# Designing a minibinder against Immunity protein 70

The starting design was a helical minibinder of 67 residues, lying with its third and fourth helices against Immunity protein 70 from Bacillales.

Target sequence: MATGLMVDFYWYQLGTSDFVHSFFSTISYHLEKEGWGTKYPHLMKELYSGKLPLENIPKAIKEAKEVHEKLKLFSPSEVVWDIEDLSKQPPWGDDISSDIKDLSNYFVTSDGKDMFEVLFYALNEALEEKVDLKIETL

Starting binder sequence: DEIEDLIRQLKEMFGEENFEEIMSPSTSIEVRASFSSILWEIFTDKKEQKKAKKLFKKLFKLLKKRQ

The predicted pose of the binder on its target:
């Protein structure tokens, strides 16, 4: 099953539900000391729960920019596959491209695109088109 | 007719092979996903992307109305 970002009519592929959960788990574990969604609620609670309202998209963009910058401080080995079970590991283990130096470019979509690049594209498109941003599984 | 005109314009933008690939899935949501994926691969210019999106959305709405 594939999860993606929905902007009105258009769906942009990310990956499996587990892969998407890893992206958000990694953010929360390293950057949200006081718990899930306490620092980046528009990404971690609204978008991840399925719908980011249009009025909050500018705030989510600011959150995503800060998250992207701060994840540069972490090595790929610090990825968190599942914050609810830290013993779980990515299915690919340590088999990653040598171009991936930190967690800011660690996440690659199932169709080979940079996760943050897809996220920023979708956030900006939803804002421009004046629609909510959704996360949906096919 | 309007559907034929939209198909012609989209084929000119994407090429026949890409357009046929876009439309090849059997479900509405899969076609929309195929469109988005191929659009991103072919067009880096936001103006062309916006044009293609408008045409495709219009075509799809007309085809759905026919059902």
């Amino acid at each position: 099953m594939a999860t993606g970002l929905m902007v009105d009519f258009y769906w942009y592929q990310l990956g499996t539900s587990d892969f998407v959960h890893s992206f958000f788990s990694t953010i929360s574990y390293h950057l949200e000391k006081e718990g899930w969604g306490t620092k980046y609620p528009h990404l971690m609670k609204e978008l991840y729960s399925g719908k980011l309202p249009l009025e909050n998209i500018p705030k989510a963009i600011k959150e995503a920019k800060e998250v992207h910058e701060k994840l540069k401080l972490f090595s790929p080995s610090e990825v968190v596959w599942d914050i609810e079970d830290l013993s779980k590991q990515p299915p690919w283990g340590d088999d990653i491209s040598s171009d991936i130096k930190d967690l800011s470019n660690y996440f690659v979509t199932s169709d080979g695109k940079d996760m943050f690049e897809v996220l920023f594209y979708a956030l900006n498109e939803a804002l421009e088109e004046k629609v909510d941003l959704k996360i949906e599984t096919l | 007719d309007e559907i034929e005109d939209l198909i012609r314009q989209l084929k000119e933008m994407f090429g026949e092979e890409n357009f046929e690939e876009i439309m090849s899935p059997s479900t509405s949501i899969e076609v929309r996903a195929s469109f988005s994926s191929i659009l991103w691969e072919i067009f880096t210019d936001k103006k062309e992307q916006k044009k293609a999106k408008k045409l495709f959305k219009k075509l799809f709405k007309l085809l759905k109305k026919r059902q």

Binder helix 3 ran along the target's exposed loop and strand from Phe9 to Tyr12, and its Trp40 lay among target Tyr12, Lys113, Glu117, Val118 and Tyr121. Helix 4 touched target Asp8, Phe9 and Tyr10 and reached Tyr121 and Glu125 on a target helix.

All structures and binding effects here are model predictions, and experiments might show otherwise. Each step made replacements in the binder and was compared with the parent, the best design up to then.

## Ser36Val, Gln49Met and Lys53Arg

Ser36 in helix 3 hydrogen-bonded to the target's Trp11 backbone and touched Tyr12. In helix 4, Gln49 and Lys53 both hydrogen-bonded to target Tyr121, with Lys53 also engaging Tyr10 and Glu125. Together the replacements were predicted to be neutral, and the parent stayed. Val36 lay against Tyr10 and Tyr12, Met49 rested on Tyr121, and Arg53 kept the lysine's partners. Added packing may have offset the lost hydrogen bonds.

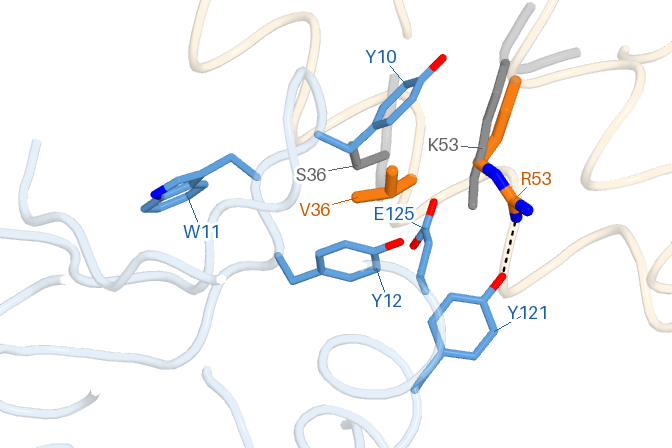
Lys53Arg and Ser36Val with Tyr10, Trp11, Tyr12, Tyr121 and Glu125, showing old side chains in gray, new ones in orange and target residues in blue. Throughout, dashed lines are the polar contacts of just the one model drawn; the description keeps to bonds found in a majority of the models.

## Phe35Met, Gln49Arg and Lys57Asn

Phe35 in helix 3 leaned on target Tyr10, Gln49 bonded to Tyr121, and Lys57 in helix 4 paired with Asp8 while lying against Phe9. Predicted affinity fell, and the variant was dropped. It could not be placed reliably on the target, so losing the aromatic ring or the salt bridge was only a possible cause.

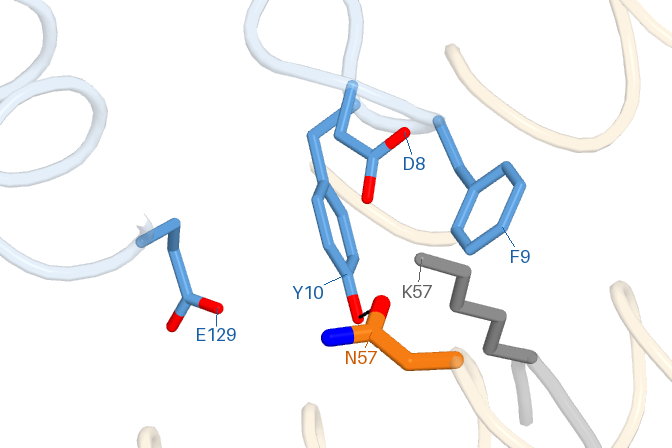
Lys57Asn with target Asp8, Phe9, Tyr10 and Glu129.

## Ser36Val, Leu39Met and Trp40Phe

In helix 3, Ser36 bonded to the target's Trp11 backbone, Leu39 had no consistent partner, and Trp40 sat between Tyr12 and Tyr121. This variant was a better predicted binder and became the parent. Val36 nestled against Tyr10 and Tyr12, Met39 grazed Tyr121, and Phe40 retained Tyr12, Lys113 and Tyr121. Binder Phe56 also reached Tyr10. The nonpolar set probably fitted these tyrosines better, though no replacement could be credited alone.

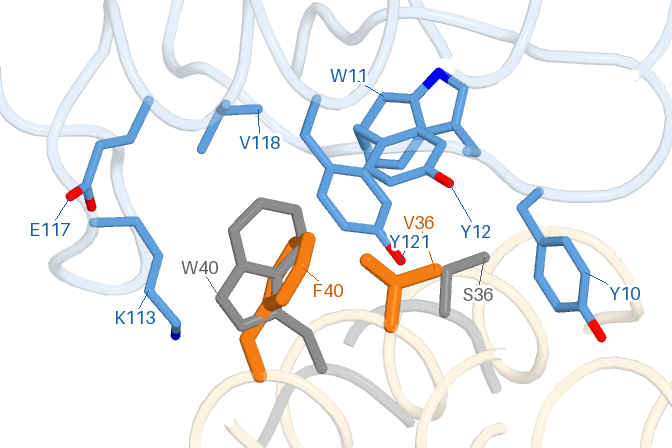
Trp40Phe and Ser36Val among target Tyr10, Trp11, Tyr12, Lys113, Glu117, Val118 and Tyr121.

## Lys53Arg

Lys53 linked target Tyr10, Tyr121 and Glu125. With arginine there, predicted affinity rose, and the replacement was carried forward. Arg53 preserved those links and also packed against Glu125, while binder Met39, Lys50 and Lys57 gained contacts with Tyr121, Glu128 and Tyr10, respectively. The broad guanidinium group likely suited this acidic, tyrosine-lined spot, a benefit that the first step's other replacements may have masked.

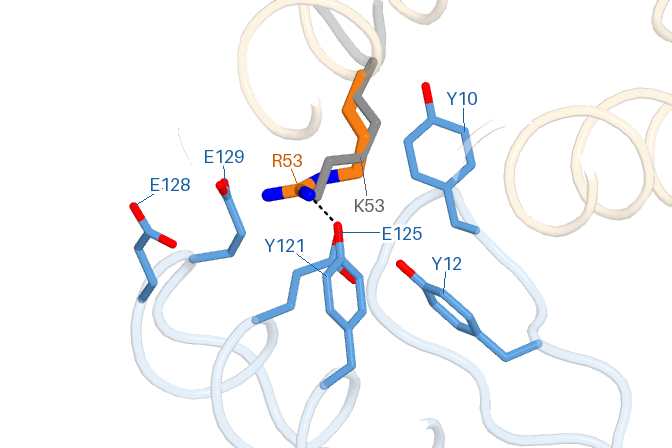
Lys53Arg with target Tyr10, Tyr12, Tyr121, Glu125, Glu128 and Glu129.

## Ala33Thr, Lys50Asp and Phe56His

Ala33 in helix 3 touched target Trp11. In helix 4, Lys50 formed a salt bridge with Glu128, and Phe56 covered Phe9 and Tyr10. The predicted effect was negative, leaving the parent in place. Thr33 still met Trp11. Asp50 bonded to Tyr121 but sat near the like-charged Glu128, and His56 bonded to Tyr10 but left Phe9. Repulsion and reduced nonpolar cover may both have contributed.

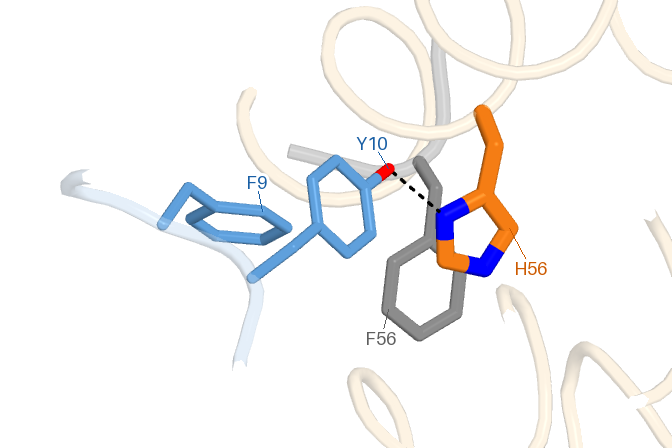
Phe56His with target Phe9 and Tyr10.

## Ile29Met

Ile29 in helix 3 rested against target Trp11 and Leu138. Methionine was predicted to be deleterious here and was not kept. It held both contacts and reached Met6 too, while binder Lys50 stopped packing against Glu128. These shifts offered no clear explanation.

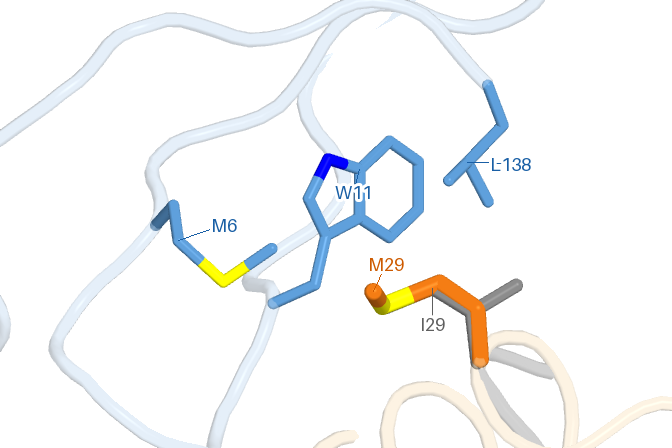
Ile29Met with target Met6, Trp11 and Leu138.

## Glu41Arg

Glu41 in helix 3 formed a salt bridge with Lys113 in a target loop. Reversing its charge gave a poorer predicted binder, which was set aside. Arg41 found no lasting partner, so the lost ion pair was the likely cause.

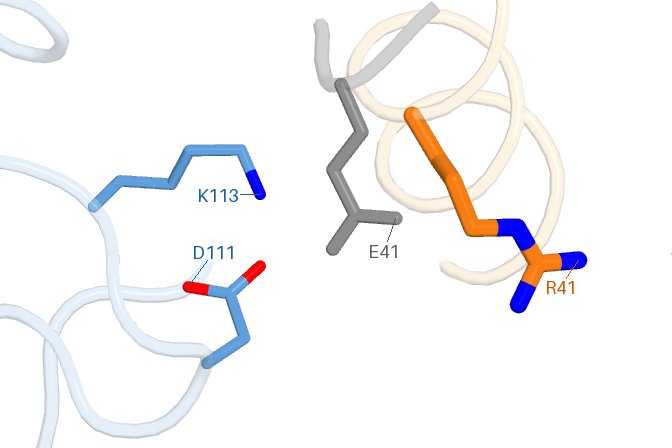
Glu41Arg with target Asp111 and Lys113.

## Arg32Lys, Phe35Leu and Glu41Ala

Along helix 3, Arg32 lay against target Phe9 and hydrogen-bonded to its backbone, Phe35 touched Tyr10, and Glu41 paired with Lys113. Predicted affinity fell sharply, and the parent stood. No dependable binding position emerged. Disturbing several anchors at once may have been too much, but their shares could not be separated.

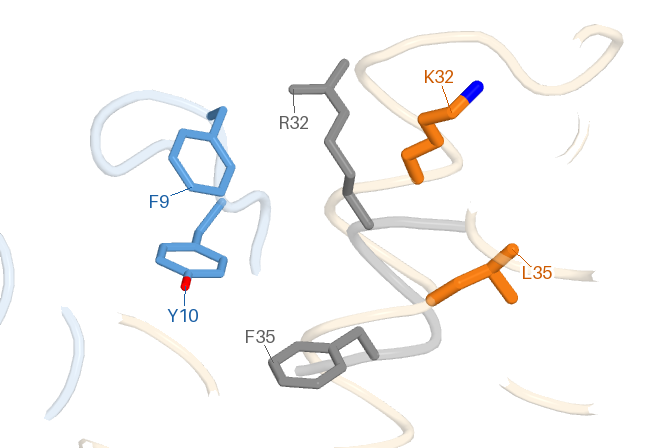
Arg32Lys and Phe35Leu with target Phe9 and Tyr10.

## Met39Ile, Phe40Met and Arg53Asn

Met39 and Phe40 both pressed on target Tyr121, Phe40 also met Lys113, and Arg53 spanned Tyr10, Tyr121 and Glu125. The combination had a negative predicted effect and was discarded. Ile39 only brushed Tyr121, although Met40 touched Tyr12, Lys113, Val118 and Tyr121. Asn53 reached just Tyr10, and binder Lys57 swapped Asp8 for Glu129. A short, uncharged residue at 53 plausibly could not bridge to the acidic helix.

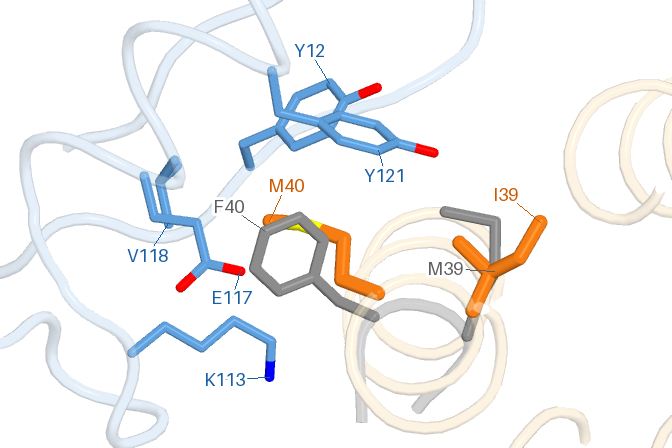
Phe40Met and Met39Ile with target Tyr12, Lys113, Glu117, Val118 and Tyr121.

## Lys50Asp

Lys50 lay against target Glu128 and formed a salt bridge with it. On its own, the replacement lowered predicted affinity and was not adopted. Asp50 sat close to Glu125 and Glu128, apparently trading attraction for repulsion, even though binder Lys46 took over the bridge.

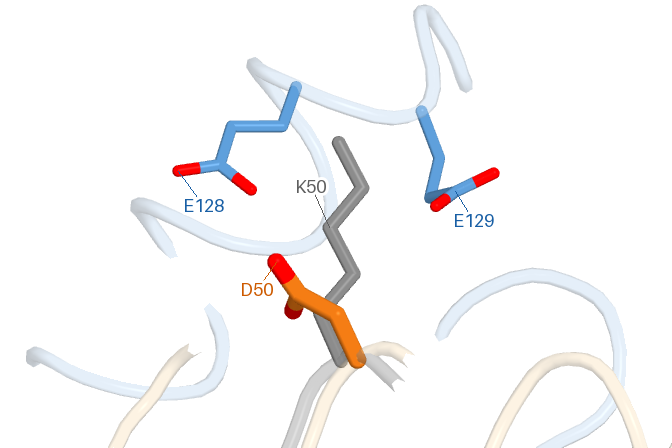
Lys50Asp with target Glu128 and Glu129.

## Ile29Leu, Ser37Ala and Arg53Tyr

Ile29 touched target Trp11 and Leu138, Ser37 in helix 3 hydrogen-bonded to Asp111 and Lys113, and Arg53 joined Tyr10 to Tyr121 and Glu125. The result was a much poorer predicted binder, so the parent remained. Its placement was too uncertain to read contacts from. Removing the serine hydroxyl and the arginine charge could each have mattered.

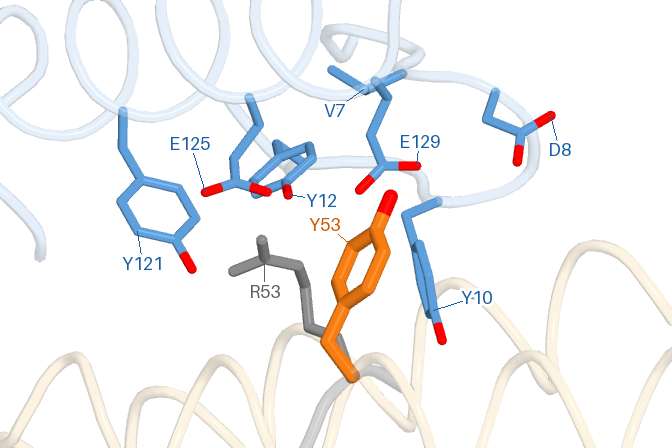
Arg53Tyr with target Asp8, Tyr10, Tyr12, Tyr121, Glu125 and Glu129.

## Arg32Ser

Arg32 bonded to the target's Phe9 backbone and lay against that residue. Serine was predicted to be strongly deleterious and was rejected. It bonded to the backbone at Phe9 and Trp11 but no longer packed on Phe9, and binder Lys57 lost its hydrogen bond to Tyr10. Hydrogen bonding alone seemed unable to substitute for arginine's reach and packing.

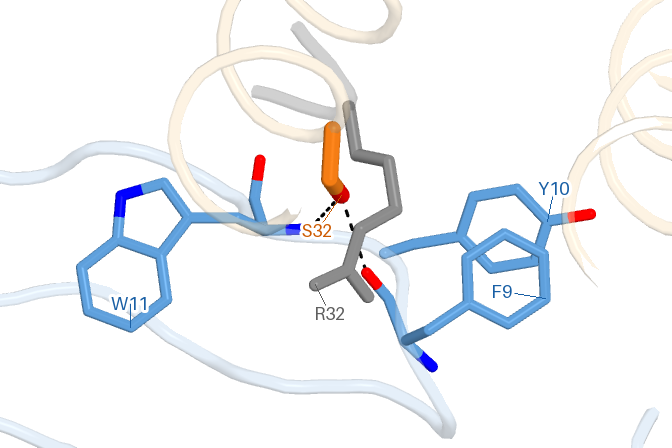
Arg32Ser with target Phe9, Tyr10 and Trp11.

## Ile29Met, Val31Ser and Ala33Thr

In helix 3, Ile29 touched target Trp11 and Leu138, Ala33 touched Trp11, and Val31 made no regular target contact. The predicted effect was positive, and this variant became the parent. Met29 kept only Leu138, Thr33 skimmed Trp11, and Ser31 stayed off the target, so the contacts did not account for the gain. Since Ile29Met alone had been unfavorable, the benefit presumably came from its companions or the combination.

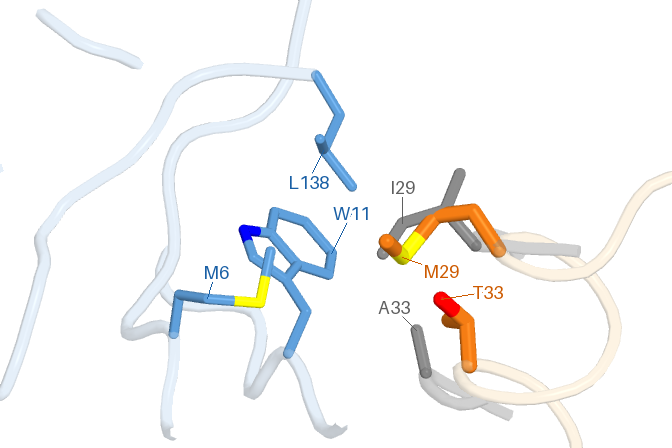
Ile29Met and Ala33Thr with target Met6, Trp11 and Leu138.

## Lys50Asp in the Met29, Ser31, Thr33 parent

Lys50 now only grazed target Glu128 and Glu129. Predicted affinity was essentially unchanged by aspartate, and the parent was retained. Asp50 still lay near Glu128 but hydrogen-bonded to Tyr121, while binder Arg53 gained a salt bridge with Glu129. The replacement perhaps cost less this time because the lysine had no salt bridge to lose.

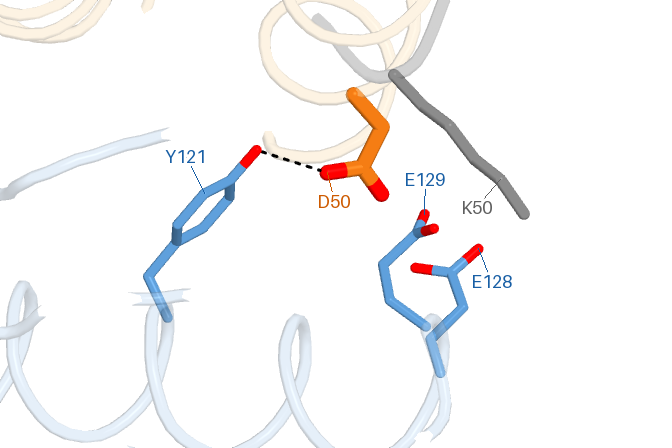
Lys50Asp with target Tyr121, Glu128 and Glu129.

## Ile7Thr, Thr27Gly and Ser37Arg

Binder Ile7 in helix 1, Thr27 in a loop and Ser37 all lacked persistent target contacts in this parent. Predicted affinity dropped steeply, and none of the replacements was kept. The model found no convincing arrangement for the complex. A loosened binder fold, or a bulky cation near target Lys113, might have been responsible.

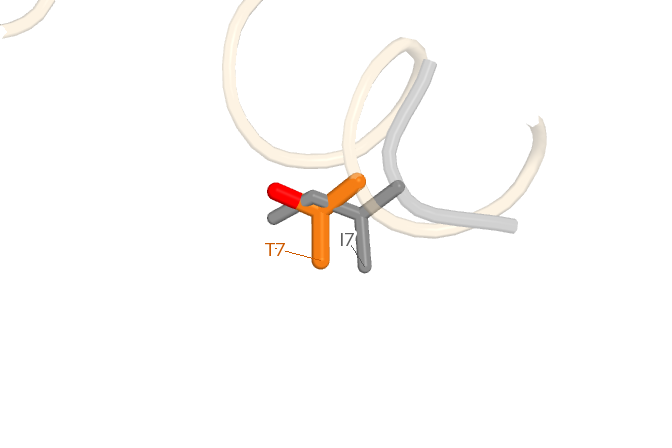
Binder Ile7Thr, with no target residue near enough to be drawn.

## Glu20Asp, Gln49Met and Phe60Val

Glu20 in helix 2 had no stable target partner. In helix 4, Gln49 touched and hydrogen-bonded to target Tyr121, and Phe60 lay against Phe9. The set was predicted to be beneficial and gave the next parent. Asp20 remained off the target, Met49 rested on Tyr121, and Val60 still met Phe9. Binder Ser37, Met39 and Phe40 picked up contacts with Asp111, Tyr121 and Glu117, respectively, while Phe56 left Phe9. Helix 3 may have seated more closely, but which replacement helped was unresolved.

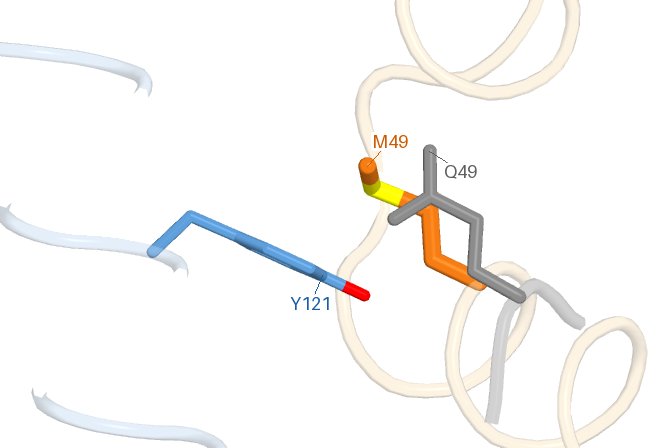
Gln49Met with target Tyr121.

## Arg32Leu, Lys50Glu and Lys57Leu

Arg32 and Lys57 both engaged target Phe9 and Tyr10, Lys57 also paired with Asp8, and Lys50 touched Glu128. The predicted effect was strongly negative, and the parent was unchanged. No trustworthy complex was obtained. Leucine side chains cannot form hydrogen bonds or salt bridges, and stripping positive charge from a face that met acidic residues probably hurt as well.

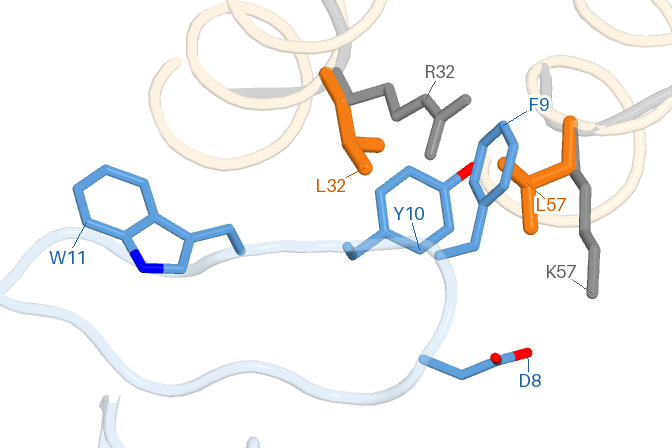
Lys57Leu and Arg32Leu, overlaid on the parent's pose, with target Asp8, Phe9, Tyr10 and Trp11.

## Arg32Gln, Phe56Met and Lys57Ala

Arg32 held the target's Phe9 backbone, Phe56 leaned on Tyr10, and Lys57 engaged Asp8, Phe9 and Tyr10. This was a far poorer predicted binder and went no further. Its position on the target was undetermined. The outcome matched the other variants lacking Arg32, although the helix 4 replacements could have added to it.

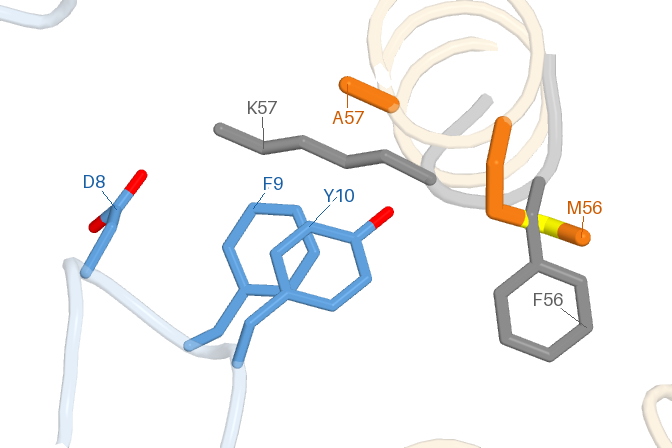
Lys57Ala and Phe56Met with target Asp8, Phe9 and Tyr10.

## Ser26Pro

Ser26, in the loop before helix 3, had no sustained contact with the target. Proline caused a large fall in predicted affinity and was not retained. It made no steady contact either, but binder Phe40 lost Glu117 and Val118, and Lys57 lost its bond to Tyr10. The rigid ring may have altered the loop and shifted the helices.

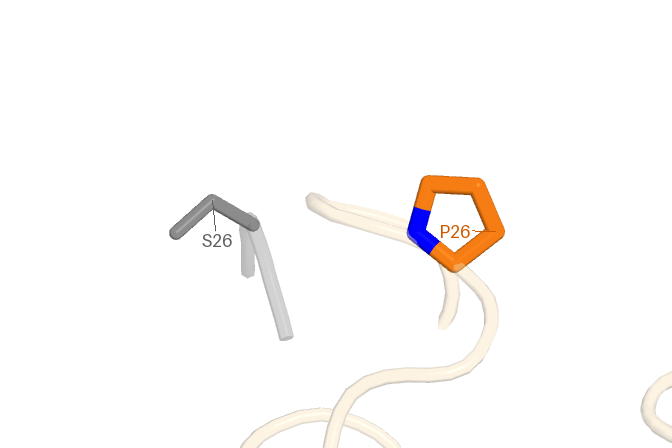
Binder Ser26Pro, with the parent overlaid on the new pose and no target residue close enough to be drawn.

## The resulting design

The best design came from the Glu20Asp, Gln49Met and Phe60Val step. It also carried Ile29Met, Val31Ser, Ala33Thr, Ser36Val, Leu39Met, Trp40Phe and Lys53Arg. Its interface was modelled with confidence, and its predicted affinity was far above that of the start.

Final binder sequence: DEIEDLIRQLKEMFGEENFDEIMSPSTSMESRTSFVSIMFEIFTDKKEMKKARKLFKKLVKLLKKRQ

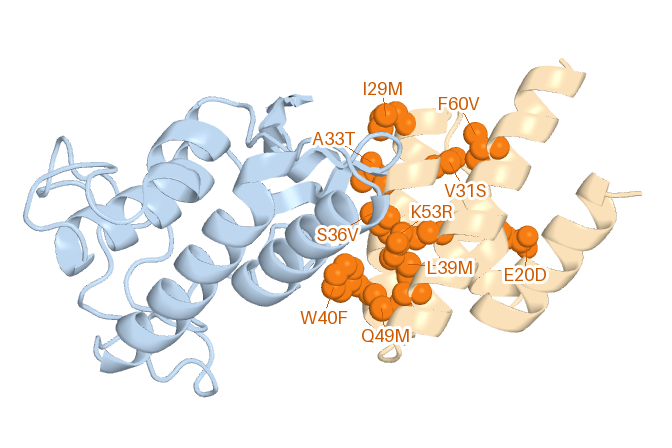
The whole final complex, with the target in pale blue, the binder in pale orange and side chains that differ from the start as orange spheres.

## What the target wants from a binder

The predictions favored nonpolar packing on the target's aromatic residues. Binder Phe35, Val36 and Phe56 covered Tyr10; Met39, Phe40 and Met49 gathered around Tyr121; Val60 met Phe9; and Met29 and Thr33 touched Leu138 and Trp11, respectively. The evidence for these came mostly from combinations, so it supported the set more than any member.

Single replacements gave clearer support to the charged positions. The predictions favored arginine at 32, against target Phe9 and its backbone, and every variant without it fared far worse. They preferred arginine to lysine at 53, between Tyr10, Tyr121 and the acidic patch of Glu125, Glu128 and Glu129. Glutamate suited position 41, opposite Lys113. Less directly, they supported Lys57 beside Asp8 and a small hydrogen-bonding Ser37 beside Asp111 and Lys113.

The predictions argued against shortening Arg32, a positive charge at 41 and proline at 26. An acidic residue at 50, facing the target's glutamates, was at best neutral.